Mutations in a nanobody designed against bacterial ribonuclease P protein

The target is the protein component of bacterial ribonuclease P.

Target sequence: MTGSRIPPDEARGGNCERLLPGERLRRRADYLRCYRTGRRRHGAFAILYFVPNQLGHPRIGITASRKVGKAVARQKLKRRIREIYRRWKDRGKLPALDLVIHLKPEARGADFQAFQAELLHLFSGLLHRRERAG

Starting nanobody, numbered sequentially along the chain: QVKLQESGGGLVQPGGSLRLSCASSVPDFSLYNFGWYRQAPGKQRELVAGINIDGGTNYADSVKGRFTISRDDAKNTVFLQMNSLTTEDTAVYYCNAFKYEDGRPYDYWGQGTQVTVSS

Here is the predicted structure of the unmutated complex.
């Protein structure tokens, strides 16, 4: 039982900004596949690990170095990152990737808006040649 | 053989403006996301502005309203218009090109151009 999480049924209420249960990377094996076989993009505050999947849609997971902070602080930051991803207007245009967002120690005490700007830019590099508002 | 060449840096007084250019020889220019990053002495390199393949833009909060990124795919050039400069904007500015295609990332950096804001 995953105690404090928002119920999945509410996430499925047609709100395109909410993450559906299938949009989350849950199994340890899937995280390990991203780390072992995936490609990387490095930022100052995070590393993106990504690998194609066969699901037809992206999935995300978030991990954090223990140096980012105590468990409560790490969970708070992970929640903020899920919100950044959820609100990102081009989220639906990502290719079918498993994507791990790994928080580096430098994320501790980082200016959150600088971190957000970098993270959105890193995500945008993964978009394919698809129709976009220009 | 791929080259990103920044230009337009220099010395400017606070309140002034500069326009940086990044001339690019990446193949298939229109398929790349571009970013301007900066690094001040003793600091980590940070994103300033990014522009994706459909023209969407993203800015660091510290530069919003003052800086504008744009791209000219016909001229293979990315620009950074920098207005209302302060001493906090002093840094080496780098152009970055990135794409992810067919399971493969392509990631290129320029050599940088110095911007110094000083009275």
């Amino acid at each position: 039982m995953t105690g404090s999480r928002i119920p999945p049924d509410e996430a499925r209420g047609g709100n395109c900004e909410r993450l559906l249960p299938g949009e989350r990377l849950r199994r340890r094996a899937d995280y390990l596949r991203c780390y072992r076989t995936g490609r990387r993009r490095h930022g100052a505050f995070a590393i993106l690990y990504f690998v194609p999947n066969q699901l037809g849609h992206p999935r995300i997971g978030i991990t954090a170095s223990r140096k980012v902070g105590k468990a409560v602080a790490r969970q708070k930051l992970k929640r903020r990152i899920r919100e950044i991803y959820r609100r990102w207007k081009d989220r639906g245009k990502l290719p079918a990737l498993d994507l791990v967002i790994h928080l580096k120690p430098e994320a501790r005490g980082a200016d959150f808006q600088a971190f957000q700007a970098e993270l959105l830019h890193l995500f945008s590099g993964l978009l394919h040649r698809r129709e976009r508002a220009g | 053989q791929v080259k990103l060449q920044e230009s337009g840096g220099g010395l400017v007084q606070p309140g002034g403006s500069l326009r940086l250019s990044c001339a690019s020889s990446v193949p298939d220019f229109s398929l790349y996301n571009f970013g301007w990053y900066r690094q001040a002495p003793g600091k980590q390199r940070e994103l300033v502005a990014g522009i994706n393949i459909d023209g969407g833009t993203n800015y660091a909060d510290s530069v919003k309203g003052r800086f504008t990124i744009s791209r000219d795919d016909a001229k293979n050039t990315v620009f950074l218009q920098m207005n209302s400069l302060t001493t906090e904007d002093t840094a080496v500015y780098y152009c970055n090109a990135f794409k992810y295609e067919d399971g493969r990332p392509y990631d290129y950096w320029g050599q940088g151009t110095q911007v110094t804001v000083s009275s």

All structures and outcomes here are computed predictions, and none has been checked by experiment.

Step 1. Phe98→Glu in CDR3 gives a large predicted loss. The phenylalanine rests against target Arg41 and Gly125, whereas the glutamate variant cannot be placed reliably. A possible charge pair with Arg41 seems a poor substitute for the ring's broad nonpolar surface. The starting design remains the baseline.

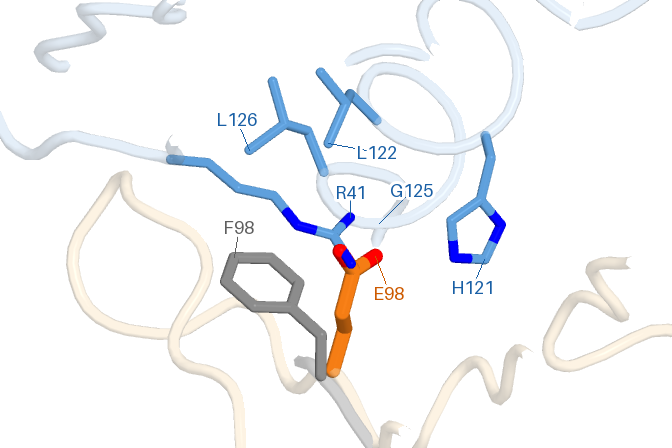
Phe98→Glu laid onto the earlier pose near target Arg41, Gly125 and Leu126, with the old side chain gray, the new one orange and target residues blue. In every panel, a dashed line is a polar contact in that particular model; the text follows the consensus of the predictions, so the two can differ.

Step 2. Asp102→Gly in CDR3 underperforms by a wide margin in silico and is dropped. The aspartate has no stable target contact, yet the variant has no dependable binding mode. The contacts do not explain this.

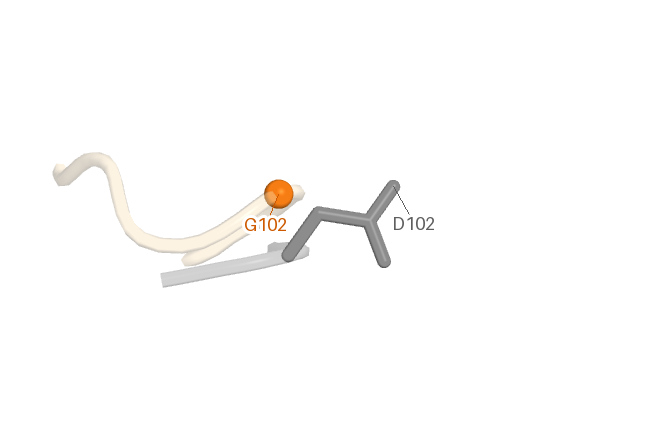
Asp102→Gly laid onto the earlier pose, with no target residue close enough to draw.

Step 3. Tyr100→Lys in CDR3 is expected to hurt. The tyrosine lies against a hydrophobic patch of target Phe50, Leu97 and Leu126, and with lysine the pose becomes uncertain. A flexible, charged chain probably covers this patch less well than a ring, and Tyr100 stays.

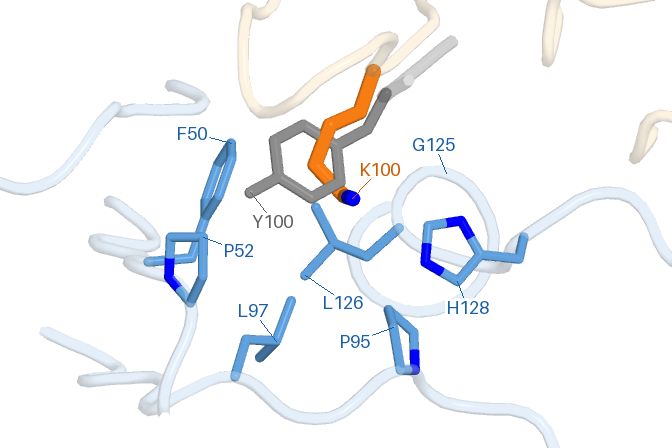
Tyr100→Lys beside target Phe50, Leu97 and Leu126.

Step 4. For Phe98→Asp, the predicted effect is negative. Aspartate forms a salt bridge with target Arg41 but no longer reaches Gly125, and the nanobody shifts. Binder Tyr37 trades packing on target His121 for a hydrogen bond to Glu118, while binder Asn33 and Asn96 lose hydrogen bonds to the target's Ser124 backbone and Arg41, respectively. The salt bridge apparently cannot repay these losses, and the baseline stands.

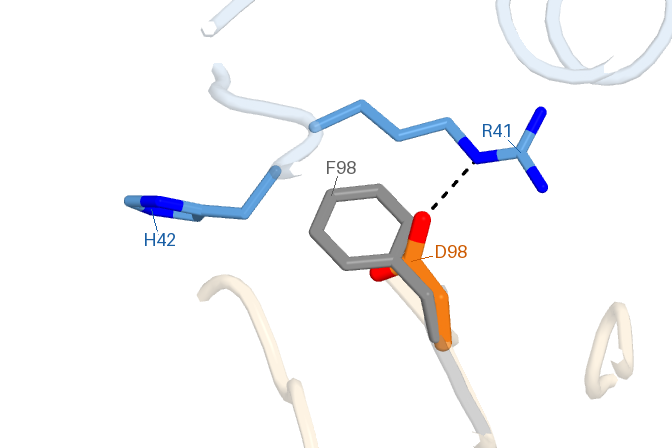
Phe98→Asp near target Arg41 and His42, with the old binder laid onto the new pose.

Step 5. Asn58→Val in CDR2 yields a predicted gain. Asparagine hydrogen-bonds to the backbone of target Ala117, while valine instead packs against target His121. A compact nonpolar group may suit this helix face better, since it covers the histidine without needing to shed tightly bound water. Val58 enters the baseline.

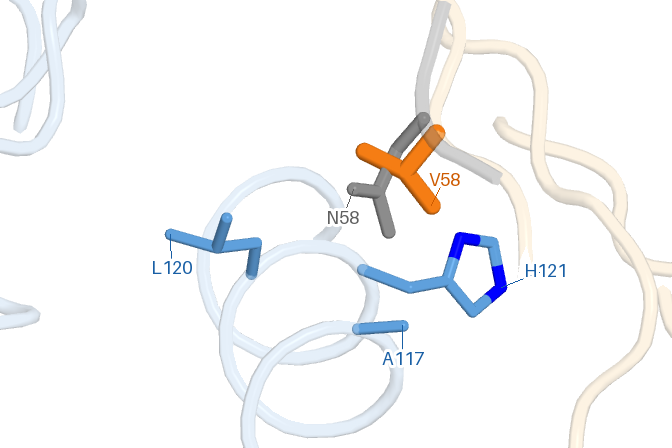
Asn58→Val beside target Ala117, Leu120 and His121.

Step 6. Leu31→His in CDR1 outperforms the baseline in silico and is carried forward. Both side chains lie against target Arg129, and the variant adds a hydrogen bond from the backbone of binder Gly103 to target Arg39. A polar ring may suit the charged surroundings better than leucine, although the benefit could be indirect.

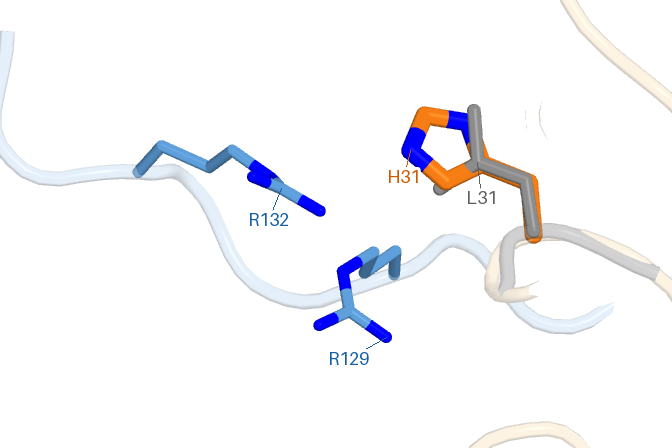
Leu31→His beside target Arg129 and Arg132.

Step 7. With Gly56→Ser in CDR2, the design is expected to be a weaker binder. Glycine makes no lasting contact, and serine only grazes target Lys89. Binder Asn33 loses its hydrogen bonds to target Arg41 and Ser124 and its packing on Gly125, gaining a bond to the Ser124 backbone instead. The loop may need glycine's backbone freedom, and Gly56 is retained.

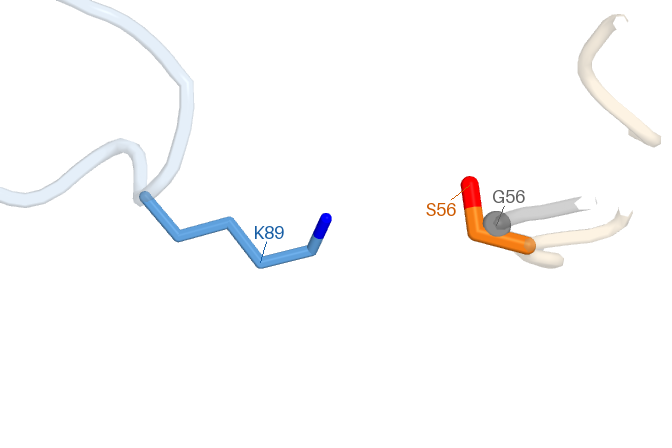
Gly56→Ser near target Lys89.

Step 8. Ser30→Glu/Gly35→Gln in CDR1 produces a large predicted loss and is discarded. The original residues just brush target Arg129 and His121, respectively, and the variant finds no convincing pose. Glutamine may crowd His121, but the two effects cannot be separated.

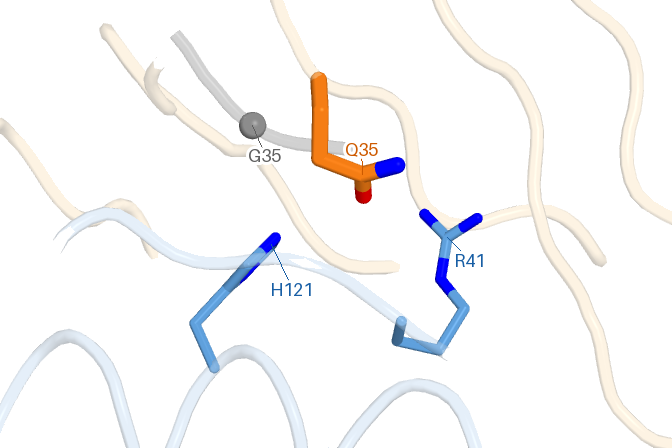
Gly35→Gln near target Arg41 and His121.

Step 9. Gly50→Phe in CDR2 is expected to hurt badly. The glycine sits just within reach of target His121, and with phenylalanine the complex cannot be modelled with confidence. The ring probably takes up room that the target helix needs, so the baseline keeps glycine.

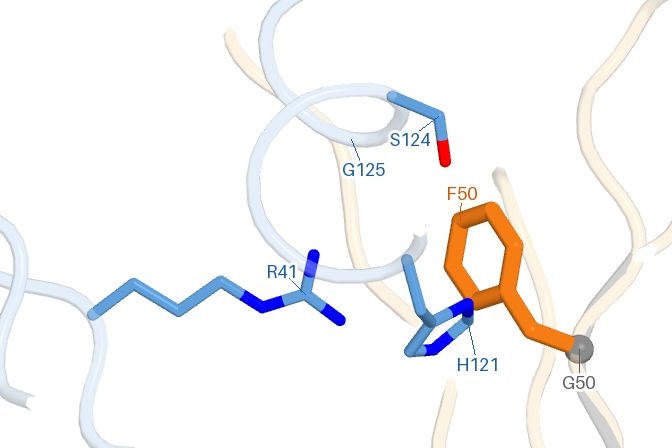
Gly50→Phe laid onto the earlier pose near target His121, Ser124 and Gly125.

Step 10. Ser30→Asp/Asn52→Thr underperforms in silico and is not kept. Asp30 gains a salt bridge with target Arg129. In CDR2, however, Asn52 packs against target Ser124 and hydrogen-bonds to its backbone, whereas the shorter threonine scarcely reaches it. Binder Asn33 picks up that backbone but loses target Arg41 and Gly125, and the bond from binder Gly103 to target Arg39 disappears. These losses plausibly outweigh the new charge pair, though neither mutation is isolated.

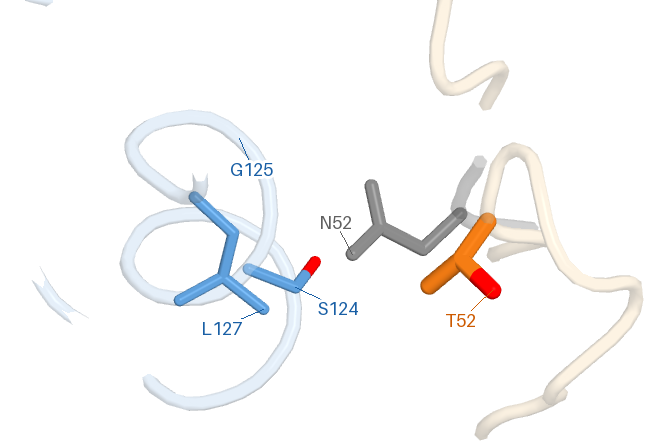
Asn52→Thr beside target Ser124, Gly125 and Leu127.

Step 11. The predicted effect of Asn52→Phe/Asn96→Gln is strongly negative, and both are dropped. In the baseline, Asn52 hydrogen-bonds to the target's Ser124 backbone and Asn96 to its Arg41. The variant has no trustworthy pose. Phenylalanine lacks a hydrogen-bonding group and glutamine may be too long, so either could be responsible.

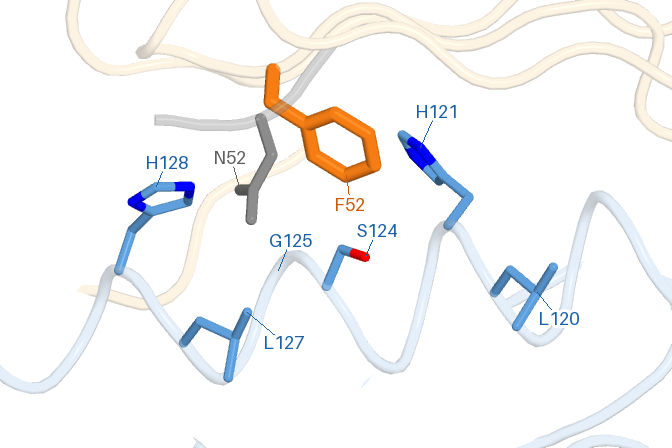
Asn52→Phe near target His121, Ser124 and Gly125.

Step 12. Gly35→Tyr brings a large predicted loss, leaving the baseline unchanged. The light contact with target His121 gives way to an unresolved binding mode. Together with step 8, this suggests that position 35 has little room for a long or bulky side chain.

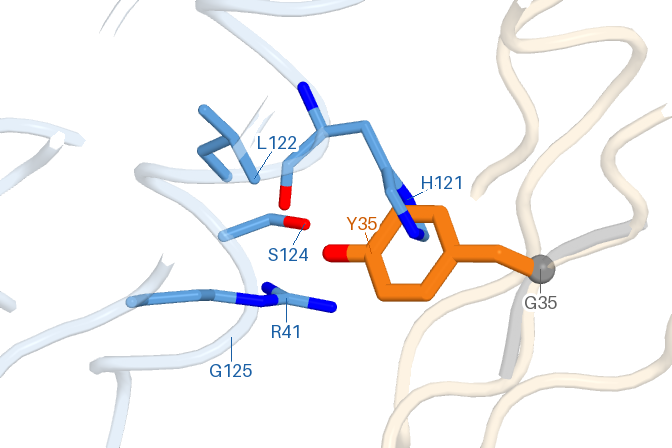
Gly35→Tyr laid onto the earlier pose near target Arg41, His121 and Leu122.

Step 13. Phe98→Asp, now on the baseline carrying His31 and Val58, is expected to be a much weaker binder. The ring's packing against target Arg41, Gly125 and Leu126 is reduced to a salt bridge with Arg41, and the pose moves again. Binder Asn33 loses its hydrogen bonds to target Arg41 and Ser124. New bonds from binder Tyr37 and Gln44 to target Glu118 and the Arg108 backbone do not appear to compensate. Phe98 stays.

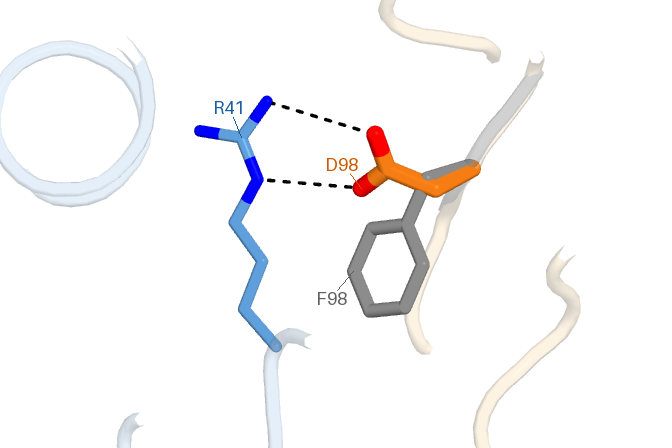
Phe98→Asp beside target Arg41, with the old binder laid onto the new pose.

Step 14. Lys99→Ser/Gly103→Tyr in CDR3 is expected to hurt and is set aside. Position 99 loses a marginal contact with target Gly125, and position 103 exchanges its backbone hydrogen bond to target Arg39 for packing on target Pro52. Binder His31 gains a hydrogen bond to target Arg129, but binder Asn33 loses its bond to target Arg41. The pair may disturb the loop's fit against the target's strands.

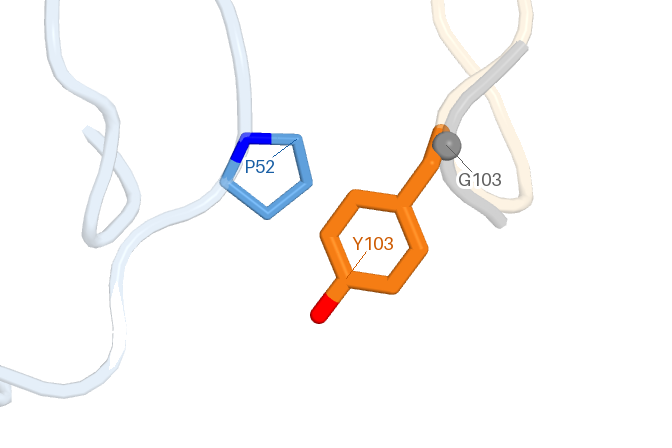
Gly103→Tyr beside target Pro52.

Step 15. Glu101→Asp/Asp102→Gly in CDR3 gives a predicted gain, and both join the baseline. Neither original residue holds a steady contact. Asp101 now lightly touches target His128 and Arg129, Gly102 skims target Arg39 and Pro52, and binder Pro105 gains packing on target Phe50. The loop may settle closer to the target. Asp102→Gly alone gives a large predicted loss in step 2, so its effect seems to depend on Asp101, the intervening mutations, or both.

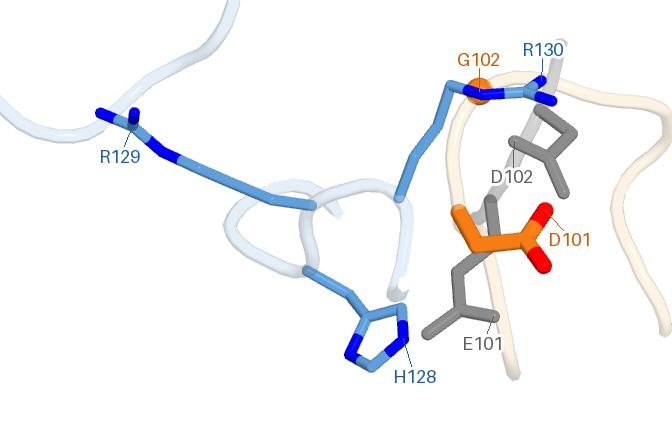
Glu101→Asp/Asp102→Gly near target His128, Arg129 and Arg130.

Step 16. His31→Tyr/Asp101→Tyr underperforms in silico, and the baseline holds. His31 by now packs against and hydrogen-bonds to target Glu131, whereas Tyr31 leans on target Arg129, as binder Ile53 also comes to do. Tyr101 loses the aspartate's light contacts with target His128 and Arg129. Smaller polar residues may fit this charged loop better, though the cost cannot be assigned to either mutation.

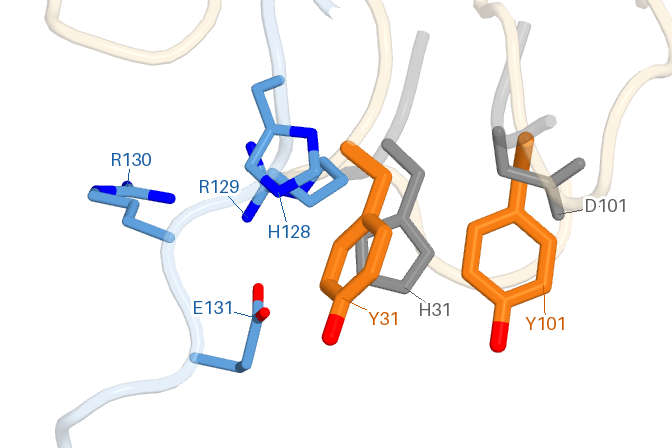
His31→Tyr/Asp101→Tyr near target His128, Arg129 and Glu131.

Step 17. For Phe98→Arg, the predicted effect is strongly negative, and the mutation is rejected. The ring that covers target Arg41, Gly125 and Leu126 is gone, and no reliable pose emerges. Repulsion from Arg41 may contribute, but acidic replacements also underperform, so lost nonpolar packing is the likelier common cause.

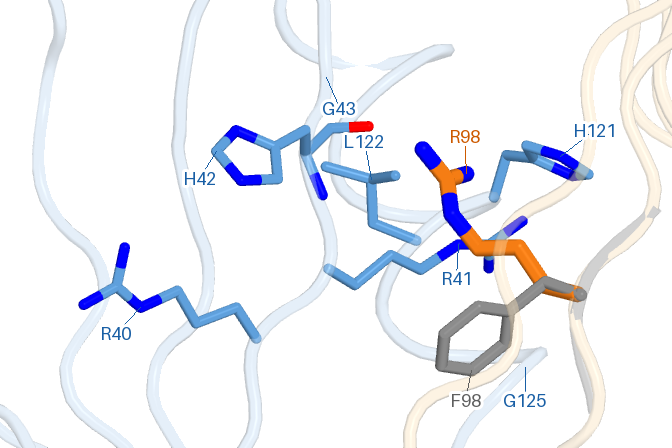
Phe98→Arg laid onto the earlier pose near target Arg41, Leu122 and Gly125.

The best design overall is the baseline from step 15, carrying Leu31→His/Asn58→Val/Glu101→Asp/Asp102→Gly. Its interface is modelled with confidence, and it is expected to be a much stronger binder than the starting nanobody.

Final sequence: QVKLQESGGGLVQPGGSLRLSCASSVPDFSHYNFGWYRQAPGKQRELVAGINIDGGTVYADSVKGRFTISRDDAKNTVFLQMNSLTTEDTAVYYCNAFKYDGGRPYDYWGQGTQVTVSS

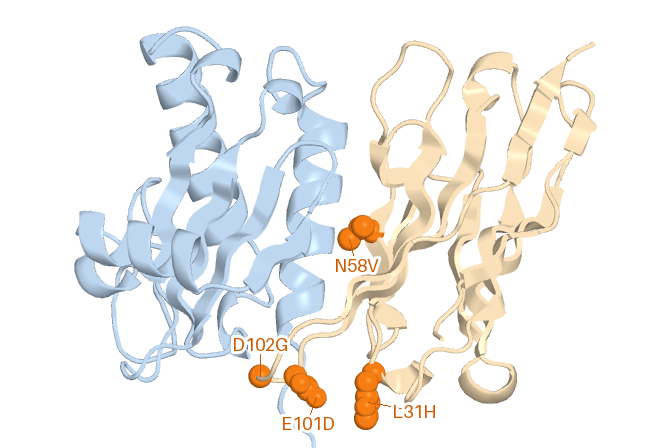
The whole final complex, with the target pale blue, the binder pale orange and side chains that differ from the start as orange spheres.

Against this target, the predictions favor aromatic residues in CDR3, with binder Phe98 over target Arg41, Gly125 and Leu126, and binder Tyr100 over target Phe50, Leu97 and Leu126. Around target His121, they favor nonpolar Val58 alongside framework Leu47, with glycine leaving room at binder positions 35 and 50. Short amides supply hydrogen bonds, from binder Asn33 to target Arg41, His121 and Ser124, from Asn52 to the Ser124 backbone, and from Asn96 to Arg41. At the edges, the preferred residues are His31 facing target Glu131, glycine at binder positions 56 and 103, and Asp101 together with Gly102.

The predictions argue against charge at binder positions 98 and 100, bulk at 35 and 50, and mutations that disturb the hydrogen bonds of Asn33. Although the target is rich in arginine, a new salt bridge is not expected to help when it comes at the cost of existing packing and hydrogen bonds.